Designing a minibinder against a bacterial ester cyclase

Target, a bacterial ester cyclase: MVDDVEHDVVGYPTGPLRGKTAARGFYDALFADLSGEKVTTLRRYYGPDFVVDESLWEGTAPGAPFGIPGHGRNLSFRLLHVFEMAPDGQIKRENVWLDFASILQQLNAPQTN

Starting binder: GIEVKEKAEKKGTRIDILATLTDDDGNVYVFESVLKLPSPSDTDPDNAKIASIKAYKNGVPVDPNEIPESYKIFLNIIRFALPDVLGYRRYFF

Predicted complex (target, then binder):
């Protein structure tokens, strides 16, 4: 990543983050709330100055990802990344689209057990 | 657009990456690259060094610098295929 990388998770309350430190801090906090993750690439598209990646995240939520109590539930959701590449090949922007409706439905579902 | 098929395989410290790019005119570009890790257990993509790149246009060897758009695409393929073959669960941190 470039030093002034933009990290843009669409719909996140803080808006886009700027810089390597802020981007790392976001992911460190998120993955403290998740466990056992497996990411499967569904589709990837390559251009000279961009990459688009659609993937499936699967794992559990022992913490409170995105501020939503996970109760240790199984969690799976699709996500889309749009990467914009700097001329030197480093990532200058990461744009992330998460299936938040599915995440909310899974984590807020009534417990039957 | 360009259709891309890519394949990466790791064996010890050696990583082989093959990509086939097909453009809208039906030209087929093939890139083959060997990368090396400092050790077999290294999972950091930034530690992989490109040892060689070979390129072909419609089966004929070419200098990658003579096909710069396809070459840039191949370099992006290397960047994103390395985490996958190294067992890296996140694309970026």
């Amino acid at each position: 990543m470039v030093d002034d990388v933009e990290h843009d998770v669409v719909g996140y309350p803080t808006g886009p983050l700027r810089g390597k430190t802020a981007a790392r801090g976001f992911y460190d906090a998120l993955f403290a709330d998740l466990s056992g993750e497996k990411v499967t690439t569904l589709r990837r598209y390559y251009g000279p100055d961009f990459v688009v990646d659609e993937s499936l995240w699967e794992g559990t939520a022992p913490g409170a990802p995105f501020g939503i109590p996970g109760h240790g539930r199984n969690l799976s959701f699709r996500l889309l990344h749009v990467f914009e590449m700097a001329p030197d090949g480093q990532i200058k922007r990461e744009n992330v689209w998460l299936d938040f409706a599915s995440i909310l439905q899974q984590l807020n579902a009534p417990q039957t057990n | 657009g360009i259709e891309v098929k890519e394949k990466a395989e790791k064996k010890g410290t050696r990583i082989d990456i093959l990509a086939t790019l097909t453009d809208d005119d039906g030209n087929v570009y093939v890139f083959e690259s060997v990368l090396k890790l400092p050790s077999p257990s290294d999972t950091d993509p930034d530690n992989a060094k490109i040892a060689s790149i070979k390129a072909y246009k419609n089966g004929v060897p070419v200098d990658p610098n003579e096909i710069p758009e396809s070459y840039k695409i191949f370099l992006n393929i290397i960047r994103f295929a390395l985490p996958d073959v190294l067992g890296y669960r996140r694309y970026f941190f």

Every structure and change in binding described here is predicted, not measured.

Problem. The starting binder is the first reference. Its loop residue Y91 only grazes target V39 and F83. Does Y91L leave binding intact?

Solution. Yes, and predicted binding improves, so this variant becomes the reference. L91 settles against target F31, W57 and L79, a nonpolar cluster that probably suits leucine better than the larger, more polar tyrosine.

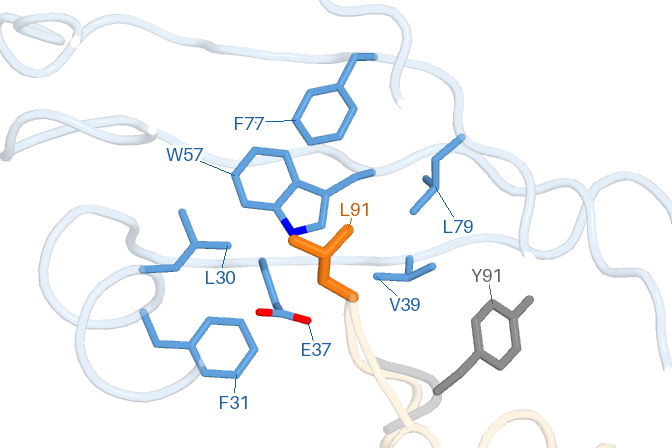
Y91L, with the old side chain (gray) overlaid on the new pose (orange side chain), near target F31, W57 and L79 (blue). Dashes in these pictures mark polar contacts in a single prediction; the text follows the consensus of the predictions, so the two can differ.

Problem. Binder loop residue R89 touches target V39, hydrogen-bonds to T41 and S55, and forms a salt bridge with D53, although positive R44 is close. Where does R89S land relative to the reference?

Solution. Below it in predicted binding. S89 merely brushes target E37 and V39. Losing the polar network apparently outweighs any relief from charge repulsion.

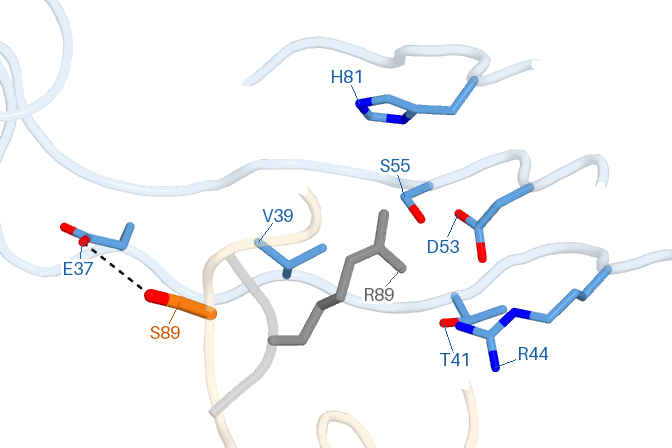
R89S near target T41, R44, D53 and S55.

Problem. R79, on the binder's helix, hydrogen-bonds to the backbone of target G89. Explain whether R79H gains or loses affinity.

Solution. It loses a great deal of predicted affinity. H79 finds no lasting contact and the binder shifts, perhaps because histidine lacks arginine's reach and dependable charge.

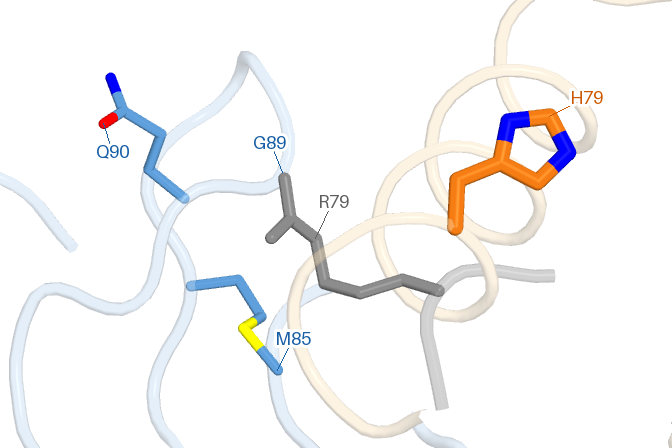
R79H near target M85, G89 and Q90.

Problem. Binder helix residue F80 rests against target R44, V51, F83 and M85, its backbone hydrogen-bonding to R44. Binder R89 holds the polar network described above. Is F80M/R89S bad news for binding?

Solution. No, predicted binding rises, and both substitutions enter the reference. M80 keeps those neighbours and adds target Y46 and I91, while S89 meets target F31. Binder D46 gains salt bridges to target K20 and R24, though binder D84 loses one to R44. Since R89S alone hurts, the gain probably comes from flexible methionine fitting this hydrophobic patch.

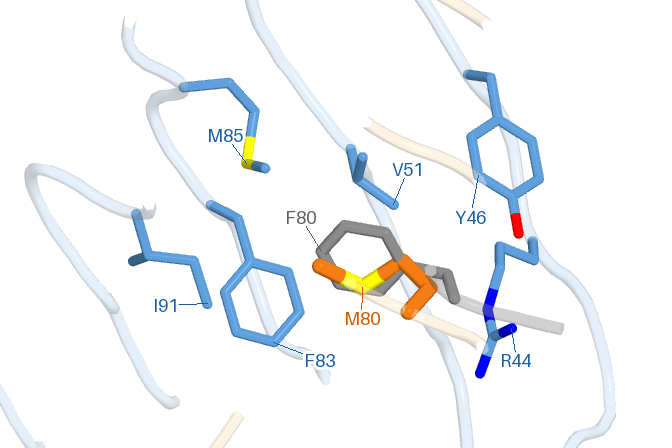
F80M among target Y46, V51, F83, M85 and I91.

Problem. Binder M80 occupies that patch, and loop residue R90 touches target V39 and hydrogen-bonds to its backbone. Assess whether M80Q/R90M is likely to gain or lose affinity.

Solution. A large loss is predicted. Q80 gives up target F83, M85 and I91, and M90 only skims F83. A polar amide may suit the patch poorly, but the two substitutions' effects cannot be separated.

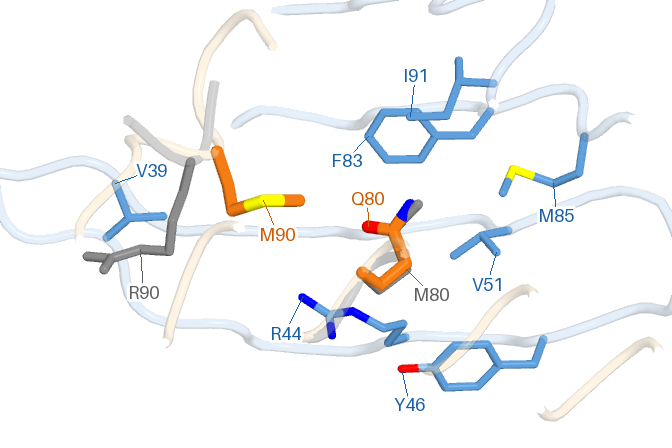
M80Q/R90M near target V39, Y46, V51 and F83.

Problem. Binder helix residue I77 leans on target Y46. Is binding preserved in the I77V variant?

Solution. Yes, predicted binding is essentially preserved, and the reference keeps I77. Valine still reaches target Y46, suggesting that isoleucine's extra carbon is dispensable.

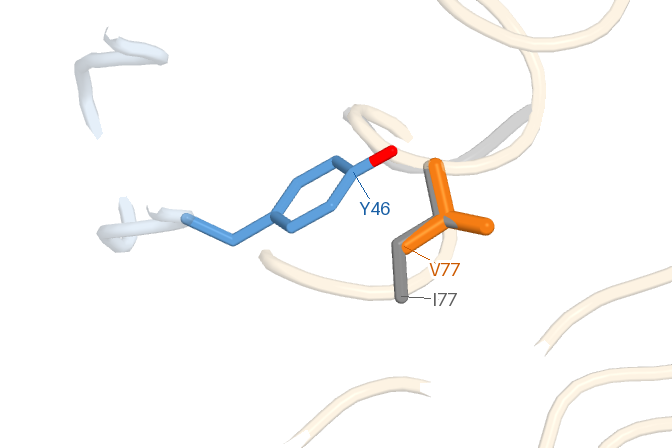
I77V beside target Y46.

Problem. Does I77T, at the same contact with target Y46, leave binding intact?

Solution. No, it severely impairs predicted binding, and the binder cannot be placed reliably. Threonine is about the size of valine, so its hydroxyl is the likely liability.

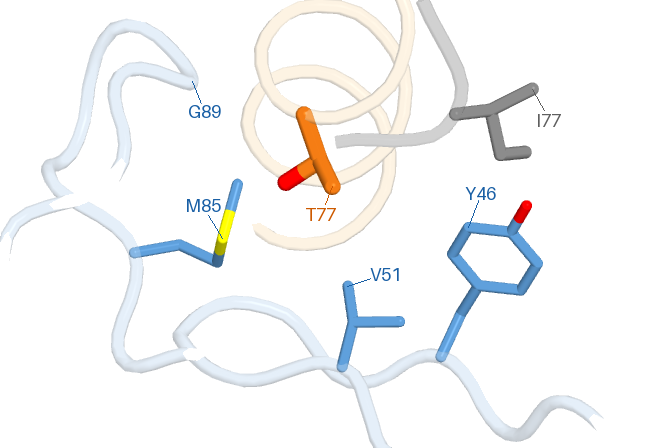
I77T laid onto the reference pose, near target Y46 and V51.

Problem. Binder R79 now lies against target M85 and I91. Where does R79M land relative to the reference?

Solution. Below it in computed affinity. M79 touches the same residues, so the contacts do not explain the drop. Arginine's charged tip may contribute something that length alone cannot.

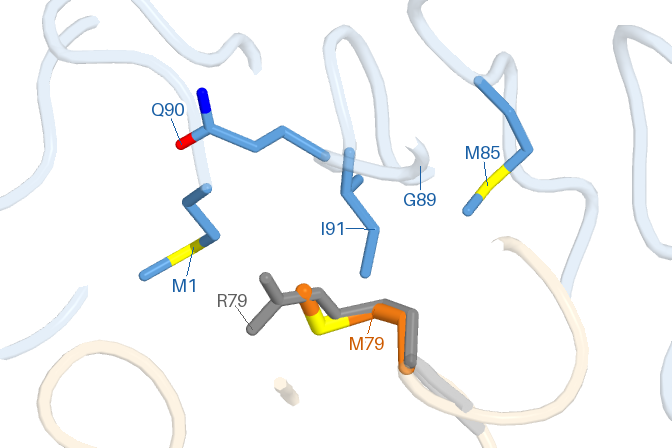
R79M near target M85, G89 and I91.

Problem. Binder helix residue L75 sits against target loop residue D88. Explain whether L75A gains or loses affinity.

Solution. It loses predicted affinity sharply. A75 scarcely reaches target D88 and G89, and its methyl group is probably too small to cover this loop.

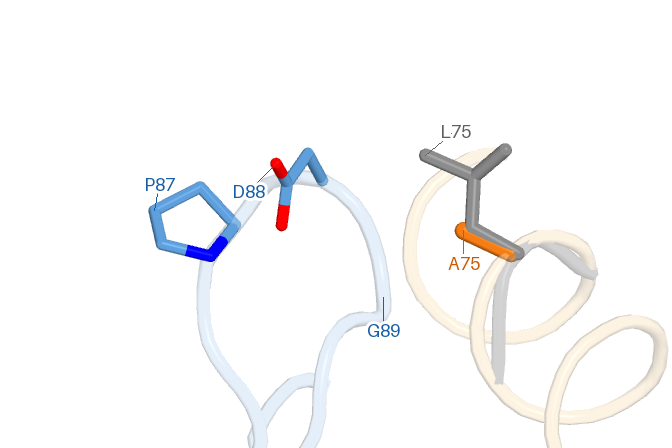
L75A near target P87, D88 and G89.

Problem. Binder helix residue N76 hydrogen-bonds to the backbone of target G47 and P48 and touches M85. Is N76E bad news for binding?

Solution. Yes, modelled binding suffers. E76 contacts target Y46, V51 and M85 but loses both hydrogen bonds, plausibly because a carboxylate cannot donate to backbone carbonyls as an amide can.

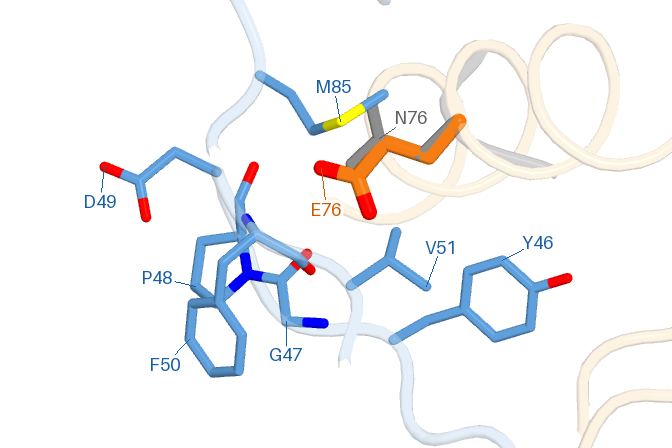
N76E near target Y46, G47, P48 and M85.

Problem. Binder loop residue D46 forms salt bridges with target K20 and R24 and hydrogen-bonds to the backbone of M1. Assess whether D46N is likely to gain or lose affinity.

Solution. It is expected to lose heavily. N46 makes no stable contact, and binder L75 and M80 also lose some packing. Since the shape hardly changes, the negative charge appears to be what matters.

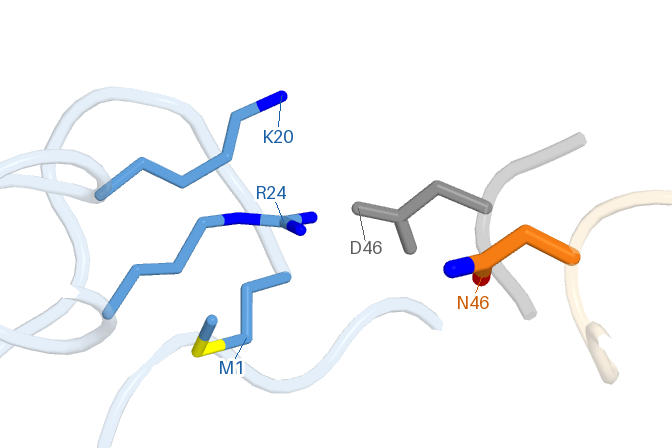
D46N near target M1, K20 and R24.

Problem. Binder helix residue K72 touches target P48. Is binding preserved in the K72P variant?

Solution. It is predicted to be preserved and improved, making this the reference. P72 still meets target P48. Elsewhere, binder D44, Y88 and S89 gain contacts with target K20, F31 and E37, respectively. Proline may stiffen the backbone in a useful position, though the local contact does not explain the gain.

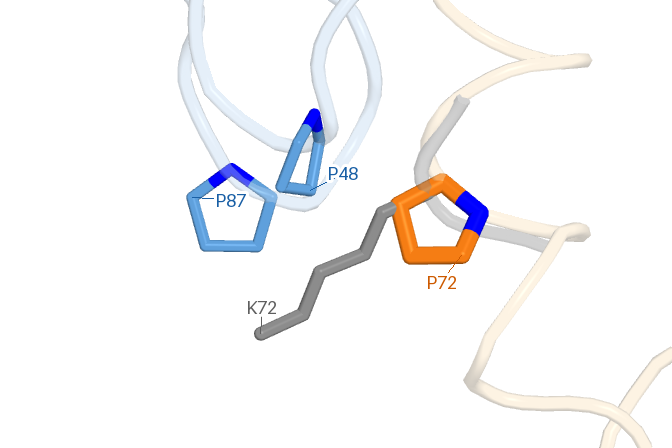
K72P near target P48 and P87.

Problem. Binder L75 still rests on target D88. Does L75R leave binding intact?

Solution. No, it impairs predicted binding, even though R75 touches target P87 and D88 and hydrogen-bonds to the P87 backbone. These contacts do not account for the loss, but immobilizing arginine and stripping away its water may cost more than they return.

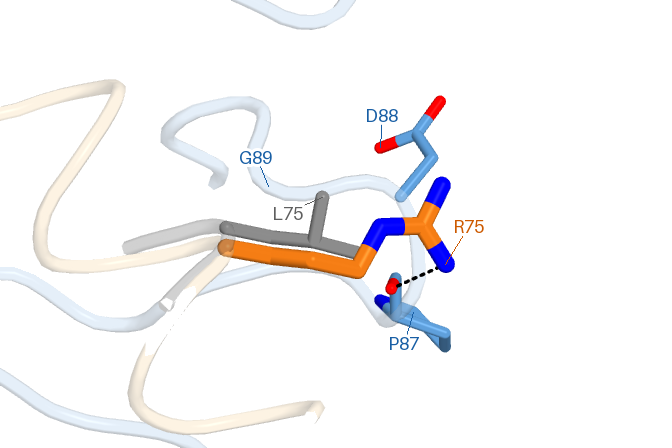
L75R near target P87, D88 and G89.

Problem. Binder P72 sits against target P48. Where does P72D land relative to the reference?

Solution. Below it, by prediction. D72 keeps that contact, but binder D44 and Y88 lose their links to target K20 and F31. This fits the idea that proline helps position distant parts of the interface.

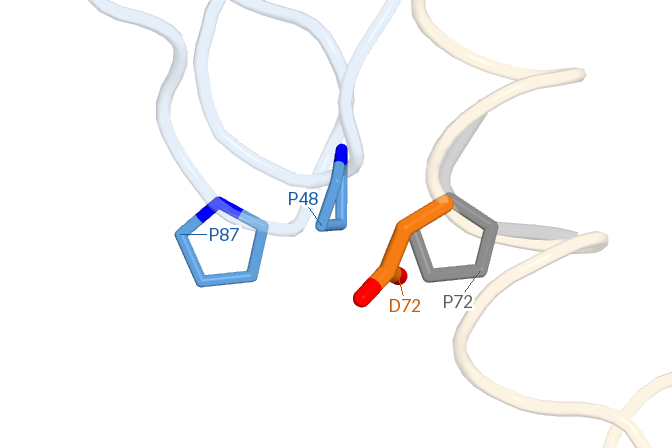
P72D near target P48 and P87.

Problem. Binder D46 now engages target M1 and K20, while loop residue Y88 hydrogen-bonds to target R24 and touches F31. Explain whether D46S/Y88F gains or loses affinity.

Solution. It loses much of its computed affinity. Neither new residue holds a contact, and binder D44 loses both its salt bridges. The missing charge is a plausible cause, given D46N, but removing the tyrosine hydroxyl may also contribute.

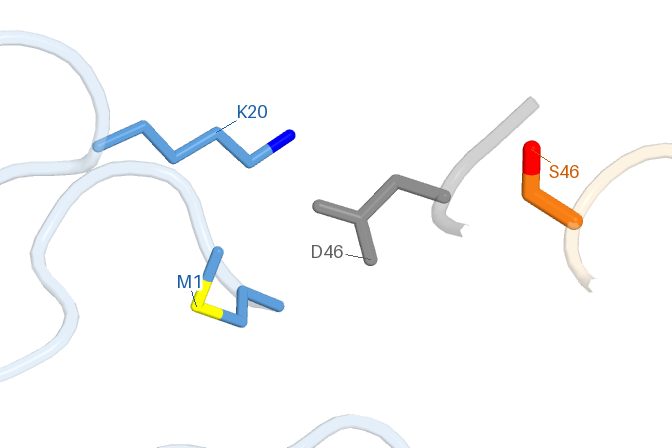
D46S near target M1 and K20.

Problem. Binder M80 nestles among target Y46, V51, F83, M85 and I91. Is M80Y bad news for binding?

Solution. Yes, predicted binding suffers badly, and no trustworthy arrangement of the complex emerges. Phenylalanine is accommodated here in earlier designs, so tyrosine's added hydroxyl may be too bulky or polar.

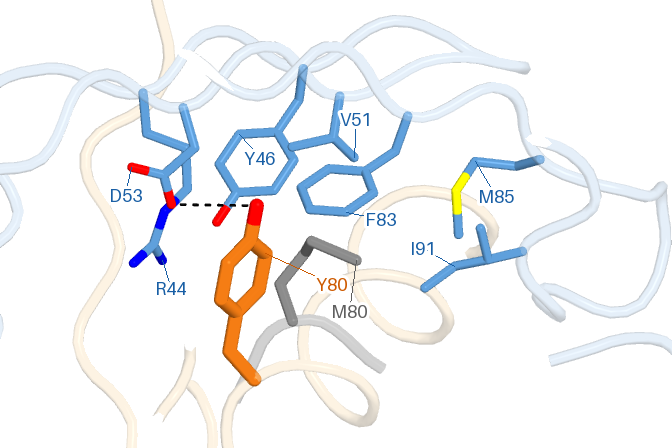
M80Y near target Y46, V51, F83, M85 and I91.

Problem. Binder helix residue I73 touches target Y46 and G47. The binder's terminal F93 lies against target H81 and F83, its backbone hydrogen-bonding to E94. Assess whether I73E/F93T is likely to gain or lose affinity.

Solution. A steep loss is expected. E73 contacts target Y46, G47 and P48, whereas T93 only grazes M1, F83, I91 and E94. Both substitutions remove hydrophobic surface, and either could be responsible.

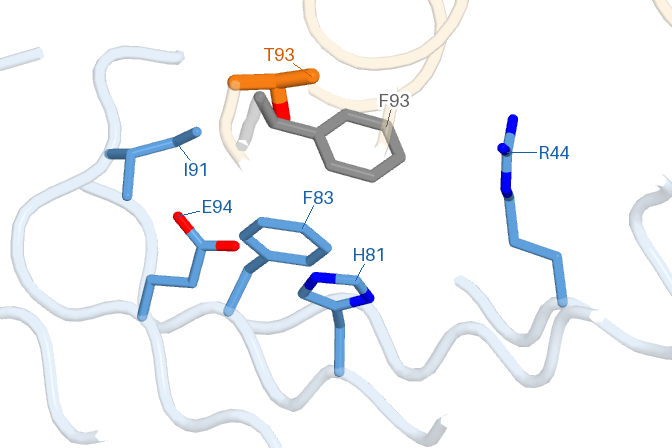
F93T near target H81, F83 and E94.

The best design overall carries K72P/F80M/R89S/Y91L and is predicted to bind far better than the starting binder, with a confidently modelled interface.

Final binder: GIEVKEKAEKKGTRIDILATLTDDDGNVYVFESVLKLPSPSDTDPDNAKIASIKAYKNGVPVDPNEIPESYPIFLNIIRMALPDVLGYSRLFF

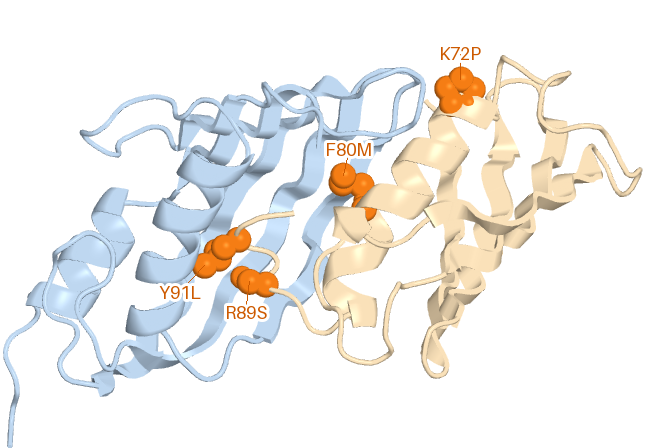
The final complex, with the target pale blue, the binder pale orange and the substituted side chains as orange spheres.

The predictions favor a binder helix with well-fitted nonpolar side chains: methionine at 80 for the patch around target V51, F83 and M85, isoleucine or valine at 77 for target Y46, and leucine at 75 for the target's D88 loop. On the same helix they favor proline at 72, asparagine at 76 for hydrogen bonds to the target backbone, and arginine at 79.

In the binder's loops, they favor leucine at 91 against target F31 and W57, and a negative charge at 46, which with binder D44 faces target K20 and R24. Binder I73, Y88, F93 and R90, the last now bridging to target D53, seem worth keeping, although each is changed only in a double substitution.

The predictions argue against hydroxyl-bearing side chains at binder positions 77 and 80, acids at 72 and 76, alanine or arginine at 75, histidine or methionine at 79, and neutralizing 46. Serine at 89 is part of an improvement only alongside M80.